The target is a DinB-like domain-containing protein from Chitinophagaceae.

Target sequence: MQNQHETIYELLNGFSEEQLRQRIHNDKWSPFEQVAHLVSYQPVFLQRMQIIQQENDPLFGRYIADNDPAFIADCKRPLSELLDGLRSQRTDITNYLFGLTDASVRKTGRHPKYGLLTIAEWTEFFLLHEAHHLFSIFMLTRSTAPG

Starting nanobody, numbered sequentially along the chain: DVQLVESGGGLVQAGGSLRLSCAASGFTFSNYYMYWGRQAPGKGREWVSGIDGNRGYTAYASSVKGRFTISRDNAKNTLYLQMNNLKPEDTALYYCVKANTVDENLYPDWGEFSYWGQGTQVTVSS

Computed backbone of the complex, before any changes:
């Protein structure tokens, strides 16, 4: 949890923001948009964990970044602001999760596909989702490597 | 029990204004996206506007953008729609709608919602 997002700095090393903003495929996100998605999703994940503490088995919808105004706004921000945000948001998430009691950690929320998940299971899927996008960034940056 | 009670409709001349209200109860209001929908005579239900729970993001159908303003007061569990420069084509039964899920979208799959108010009639005369 605490360090997985730091891989992004190595993946982006050697590329300008202008290069990262270019879509390799017209209908697929650029590396920059992948980063923006990771940034816009972290507050959504934190809010989900908070709502699990507030309600009994809340039902969550499918998150669609292209429909999230926060993602659209993040796509317009400088890369440096996104990366600073990624780190600060991760600190907030980590502090929140470490502050939960044993009773709080056992609470569940309903995923639209996977059913009831504990905080630990939600956290595992969050990390898998992030790893997927980090791998997408890897593939995109290596396919655009200078010639 | 989820309850959504709309008010503020009425008859108004073209170019006029109305403010709709929706009193909500039976759920944690600030956790849910809320929407206004409308149904004109002989037509299907149309999405009008949406607002997220507490971040202040809003969205509008193109036909009302710039004329209508959605807002909410989470302390009063109330959703609002300020309608300005009303046109005859705005004549419809207006519905307050609650999202089924807590982290919905501003632009939802409109036909799938289970939680609708009874509606308040807005009639705009030419």

All structures and binding outcomes described here are computed predictions, not laboratory measurements.

As a variant of the starting design, the T28->F mutant is predicted to be a stronger binder. Threonine at this CDR1 position only grazes target E55, whereas phenylalanine rests against both Q54 and E55. The larger ring probably helps by covering the methylene groups of these polar side chains. This mutant becomes the current lead.

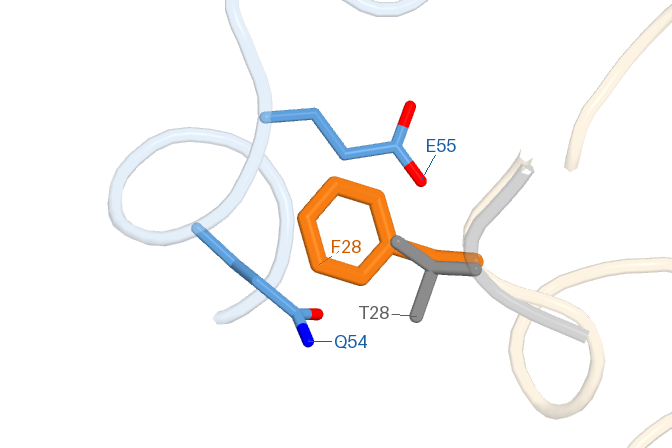
T28->F beside target Q54 and E55, with the old side chain in gray, the new one in orange and target residues in blue. The close-ups each come from a single predicted structure, whose polar contacts are dashed; the text counts only contacts that most of the models share.

Grafting L106->P onto the current lead loosens its predicted grip on the target. The CDR3 leucine lies against target P69, but proline finds no lasting contact, and binder T101 loses its hydrogen bond to the backbone of target G61. Proline restricts the backbone, which may disturb the loop in this sequence context. Leucine is retained.

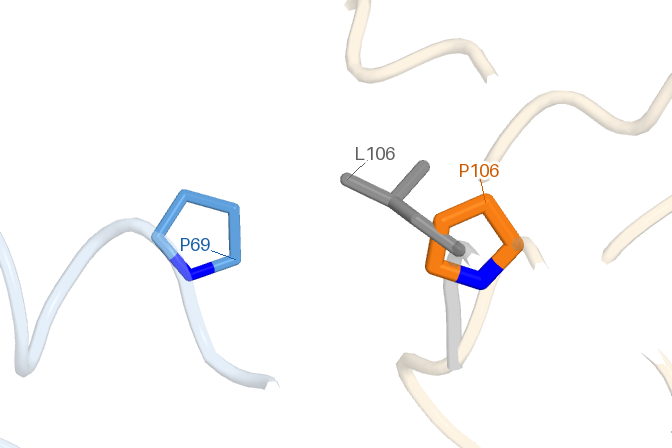
L106->P near target P69.

The F28->S + R55->F + T101->R + D103->T mutant is predicted to bind far less strongly than the current lead and is set aside. Serine gives up the ring's packing against target Q54 and E55, and the salt bridges from binder R55 to target D68 and from binder D103 to target R48 disappear. R101 still lies along target L59, F60 and G61, but without threonine's hydrogen bond.

There are gains: binder V102 forms a backbone hydrogen bond with target G61, and binder E104 meets target V44 and pairs with R48. These evidently do not compensate, though no single replacement can be blamed.

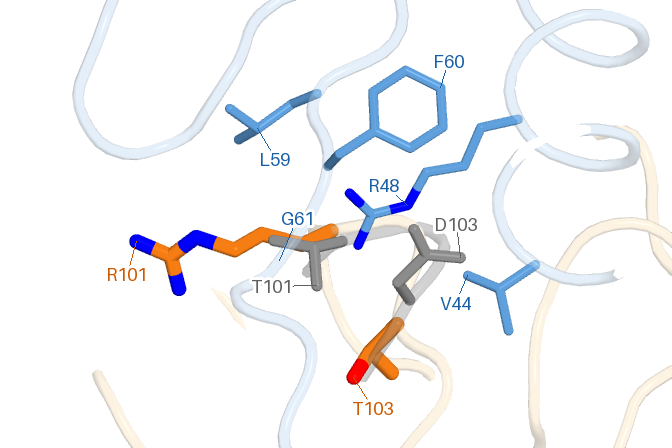
T101->R and D103->T with target V44, R48, L59, F60 and G61.

Predicted binding by the D103->T mutant resembles that of the current lead. The CDR3 aspartate's salt bridge to target R48 is lost, and threonine merely brushes target G61. The ion pair therefore seems to add little, as often happens when attraction is offset by the cost of removing water from the charges. The lead is unchanged.

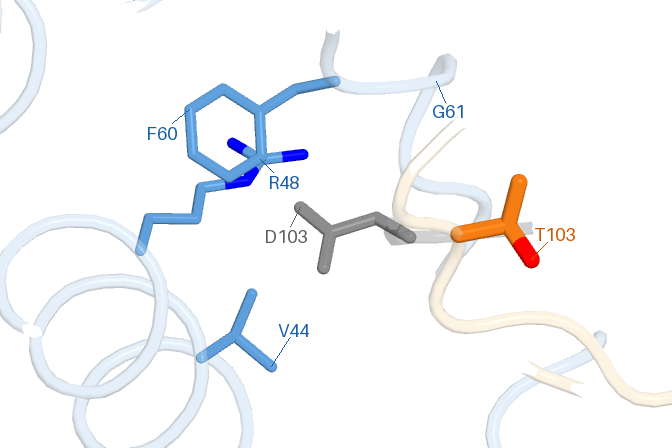
D103->T with target V44, R48, F60 and G61.

As a variant of the current lead, Y32->K is expected to be a far weaker binder. The CDR1 tyrosine lies against target E55 and hydrogen-bonds to it, but with lysine the nanobody cannot be placed reliably on the target. A positive charge near a glutamate is apparently no substitute for a rigid ring holding a hydroxyl in position. Tyrosine stays.

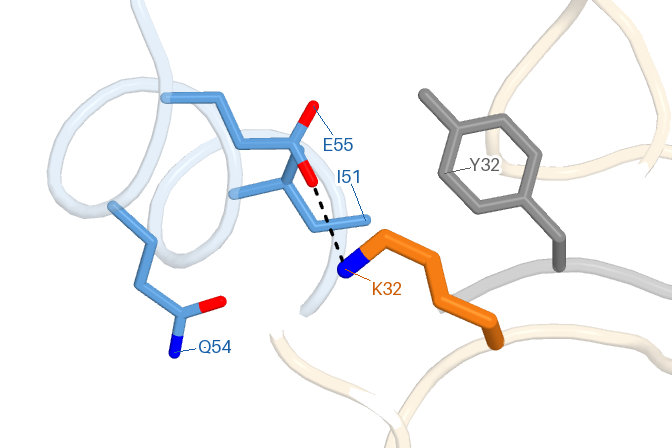
Y32->K with target I51, Q54 and E55.

Introducing F28->M + N31->S + R55->F + N100->Y into the current lead greatly weakens its computed hold. In the lead, F28 covers target Q54 and E55, while binder N31 hydrogen-bonds to both and touches target I51. Binder R55 pairs with target D68, and binder N100 skims target L59. The mutant has no dependable modelled arrangement, so the loss cannot be traced to a particular contact, and none of its replacements is kept.

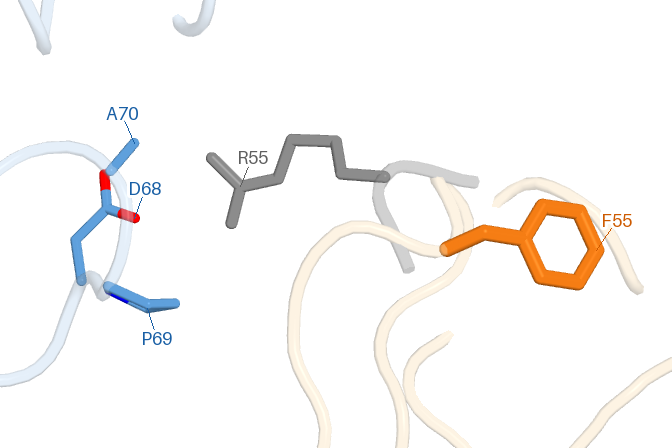
R55->F, with the mutant laid onto the earlier design's pose, near target D68, P69 and A70.

The N100->W mutant is predicted to bind less strongly than the current lead. Tryptophan settles against target L59, which asparagine hardly reaches, but the neighboring binder residue T101 loses its hydrogen bond to the backbone of target G61. Accommodating the bulky indole may shift CDR3 enough to outweigh the added packing. The replacement is dropped.

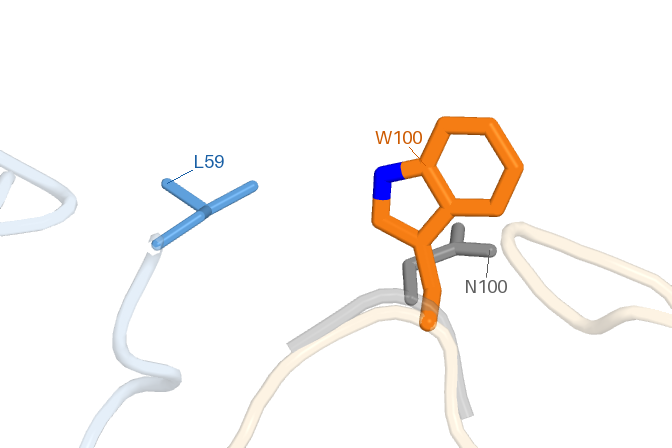
N100->W beside target L59.

Computed binding by the N100->Q + D103->T + N105->T + Y107->K mutant surpasses that of the current lead. The new CDR3 side chains do little directly: Q100, T103 and K107 have no persistent target contact, and T105, like the asparagine before it, only grazes target N67.

The gains appear at their neighbors. Binder E104 packs against target V44 and takes over the salt bridge to R48. Binder V102 gains a backbone hydrogen bond with target G61 as binder T101 loses its own bond to that residue. A better-seated loop is a plausible explanation, although the same gains did not rescue the earlier mutant containing T101->R. D103->T alone is neutral and the others are not isolated, so the credit belongs to the set, which is carried forward as the current lead.

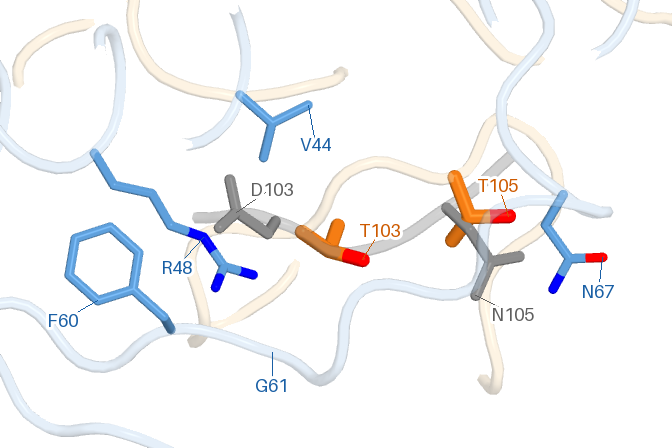
D103->T and N105->T with target V44, R48, F60, G61 and N67.

As a variant of this lead, Y32->F is predicted to be a far weaker binder. Removing the hydroxyl eliminates the hydrogen bond to target E55 and leaves the ring only in glancing contact with it. Binder T101 also loses its packing against target F60. Because the chemical change is so small, the result suggests that the hydroxyl helps position the wider interface. Y32 is retained.

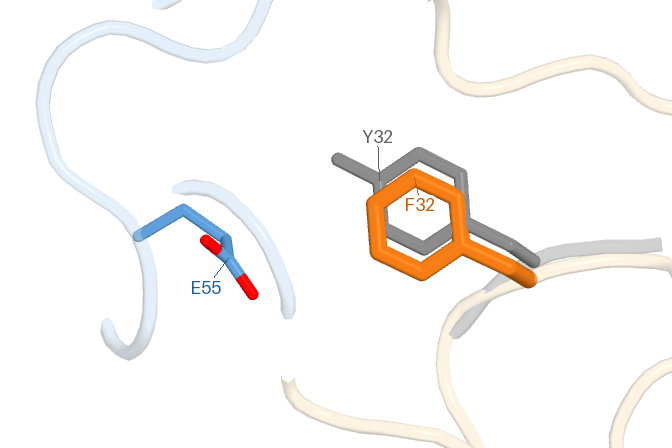
Y32->F beside target E55.

Grafting L106->P onto the current lead improves its predicted grip. This time proline preserves leucine's contact with target P69, and binder E104 gains packing against target D68. The same replacement was unfavorable before the surrounding CDR3 residues changed, so its rigidity presumably suits the remodelled loop better than the original one. The mutant becomes the current lead.

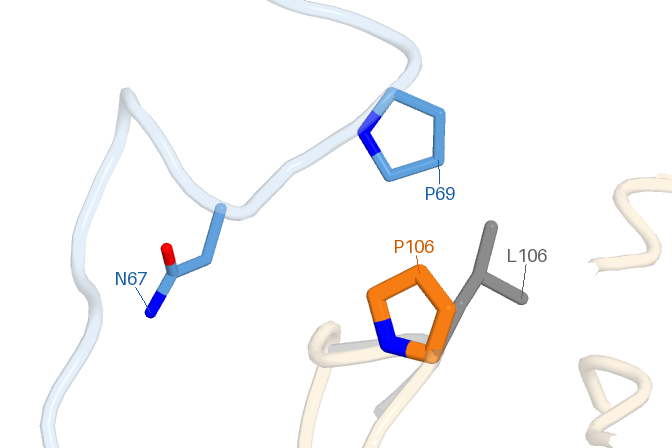
L106->P with target N67 and P69.

The Y57->V mutant is expected to bind less strongly than the current lead. The CDR2 tyrosine spans target P69 and A70, whereas valine reaches only P69, and binder E104 loses its contact with target D68. Valine is hydrophobic but seems too short to cover this helical patch, and it is not adopted.

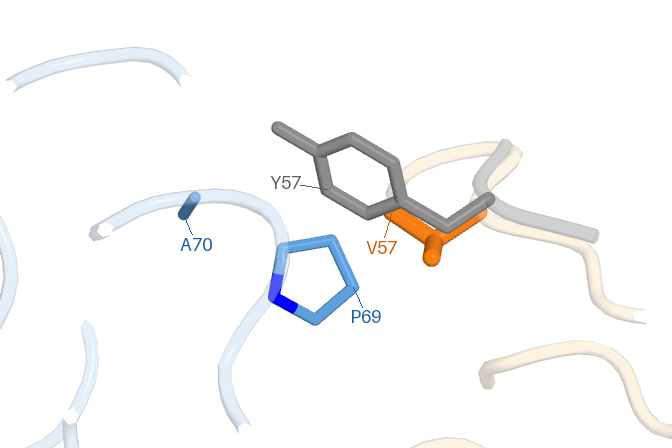
Y57->V with target P69 and A70.

Predicted binding by the Y57->D mutant trails far behind that of the current lead. As with valine, contact with target P69 survives, while target A70 is released and binder E104 leaves target D68. These contacts do not explain the larger penalty. It may come from placing a carboxylate against a nonpolar patch close to the acidic D68. The lead keeps its tyrosine.

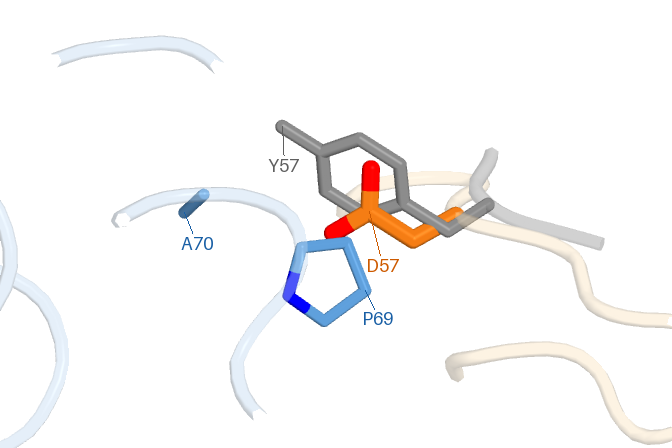
Y57->D with target P69 and A70.

As a variant of the current lead, V102->L is computed to be a weaker binder. Both residues pack against target I51 and F60, and both make backbone hydrogen bonds with target L59 and G61, so the contacts offer no explanation. Possibly the compact, beta-branched valine fits better or favors the extended backbone needed for this pairing. Valine remains.

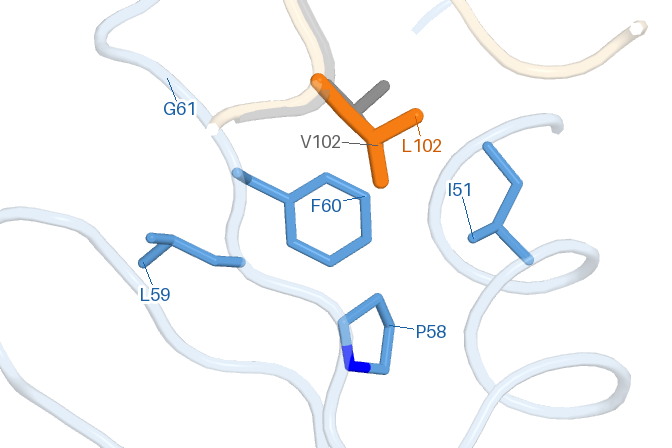
V102->L with target I51, P58, L59, F60 and G61.

Adding N31->Y + Q100->V + T101->W + E104->K to the current lead greatly loosens its predicted grip. In the lead, N31 hydrogen-bonds to target Q54 and E55, and binder Q100 now rests on target L59. Binder T101 follows target L59 to G61, while binder E104 lies against target V44, Y63 and D68. No trustworthy complex emerges for the mutant, which is discarded. Added bulk and a charge reversal near target R48 are both possible causes, but they cannot be separated.

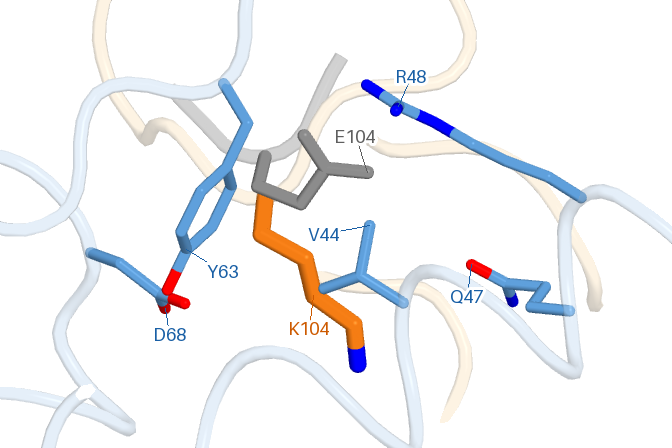
E104->K with target V44, Q47, R48, Y63 and D68.

The T101->S mutant is predicted to bind about as strongly as the current lead. Serine maintains packing against target L59 and F60 but not G61. Threonine's extra methyl group thus appears dispensable in this lead, where the hydrogen bond to target G61 comes from the backbone of binder V102. With no clear gain, T101 stays.

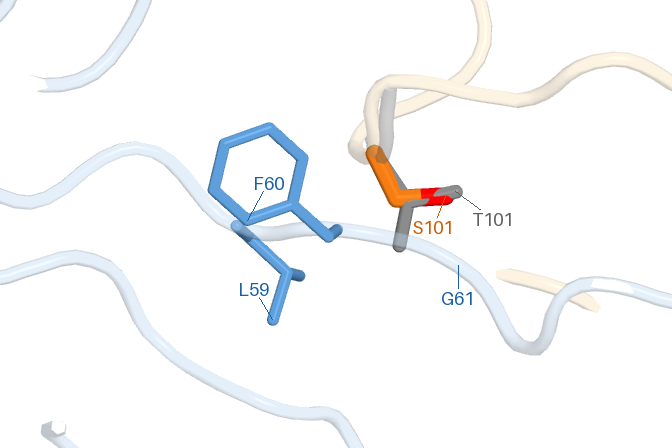
T101->S along target L59, F60 and G61.

Modelled binding by the Q100->T mutant is similar to that of the current lead. Glutamine leans on target L59, whereas the shorter threonine scarcely reaches it. This suggests that packing from position 100 is worth little, consistent with the lack of benefit from tryptophan there. Q100 is kept.

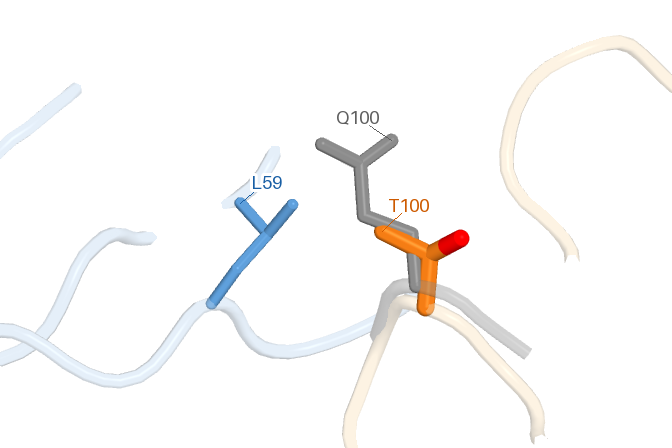
Q100->T beside target L59.

As a variant of the current lead, Y32->H + Y33->F + T101->W + E104->H is expected to be a weaker binder. H32 loses tyrosine's hydrogen bond and most of its contact with target E55. Binder position 33 still only brushes target P69, and W101 keeps the packing along target L59 to G61. Binder H104 stays against target V44 and Y63, exchanging contact with D68 for a hydrogen bond to Q47.

The lost bond to target E55 is a reasonable suspect, but it is not isolated here, and the penalty is milder than for Y32->F alone. The set is not carried forward.

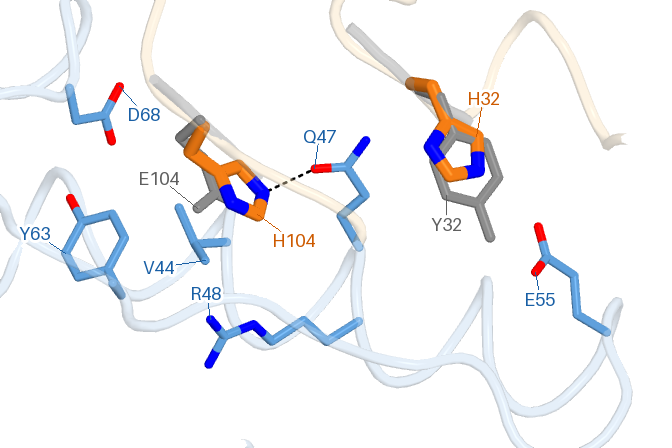
E104->H and Y32->H with target V44, Q47, R48, E55, Y63 and D68.

Grafting R55->K + Y57->V + T101->H + V102->H onto the current lead weakens its predicted hold. Despite keeping the positive charge, K55 loses the salt bridge to target D68 and only skims Q47. Binder V57 again reaches target P69 but not A70. The histidines preserve the packing and backbone pairing of the residues they replace, and H102 adds a hydrogen bond to target E55. The visible losses thus lie in CDR2, and Y57->V is unfavorable alone, though the other replacements may also contribute. The lead stands.

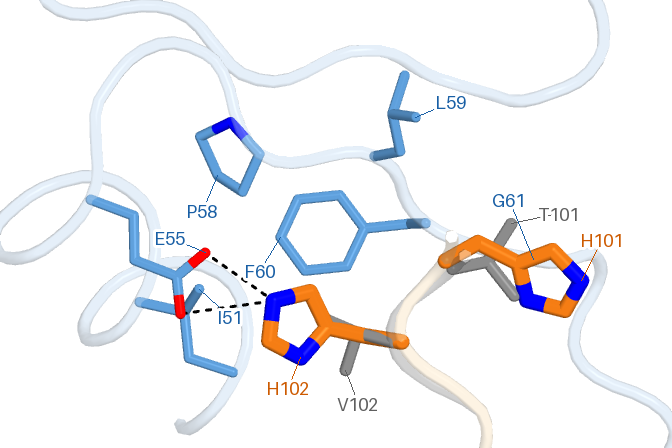
V102->H and T101->H with target I51, E55, P58, L59, F60 and G61.

The best design overall carries T28->F + N100->Q + D103->T + N105->T + L106->P + Y107->K. It is predicted to bind far more strongly than the starting nanobody, and its interface is modelled with confidence.

Final sequence: DVQLVESGGGLVQAGGSLRLSCAASGFFFSNYYMYWGRQAPGKGREWVSGIDGNRGYTAYASSVKGRFTISRDNAKNTLYLQMNNLKPEDTALYYCVKAQTVTETPKPDWGEFSYWGQGTQVTVSS

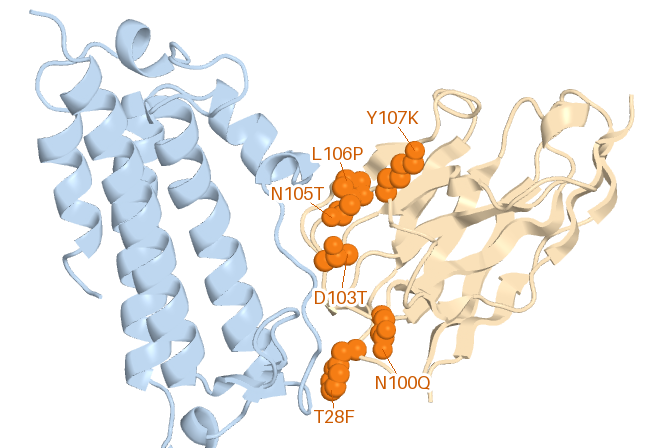
The whole final complex, with the target in pale blue, the binder in pale orange and the side chains that differ from the start as orange spheres.

The predictions favor a binder that engages target I51, Q54 and E55 through CDR1, with an aromatic ring at position 28 and, above all, a tyrosine at 32 whose hydroxyl reaches E55. Binder N31 adds hydrogen bonds there, although it is never tested alone. In CDR2, they favor a broad aromatic side chain at 57 across target P69 and A70. Arginine at 55 pairs with target D68, and its replacements fare poorly, though they are tried only in combination.

In CDR3, the preferred arrangement has a compact valine at 102, lying against target I51 and F60 with its backbone paired to L59 and G61. Binder E104 sits against target V44, Y63 and D68, and proline at 106 meets target P69, helping only once the surrounding loop has been remodelled. There is some latitude at binder position 100 for glutamine or threonine and at 101 for threonine or serine, and position 103 needs no salt bridge.

The predictions argue against removing the hydroxyl at 32 or substituting a charge for that ring, shortening 57 or especially making it acidic, and placing tryptophan at 100 or leucine at 102. They also disfavor combinations that replace several of the main contact residues at once.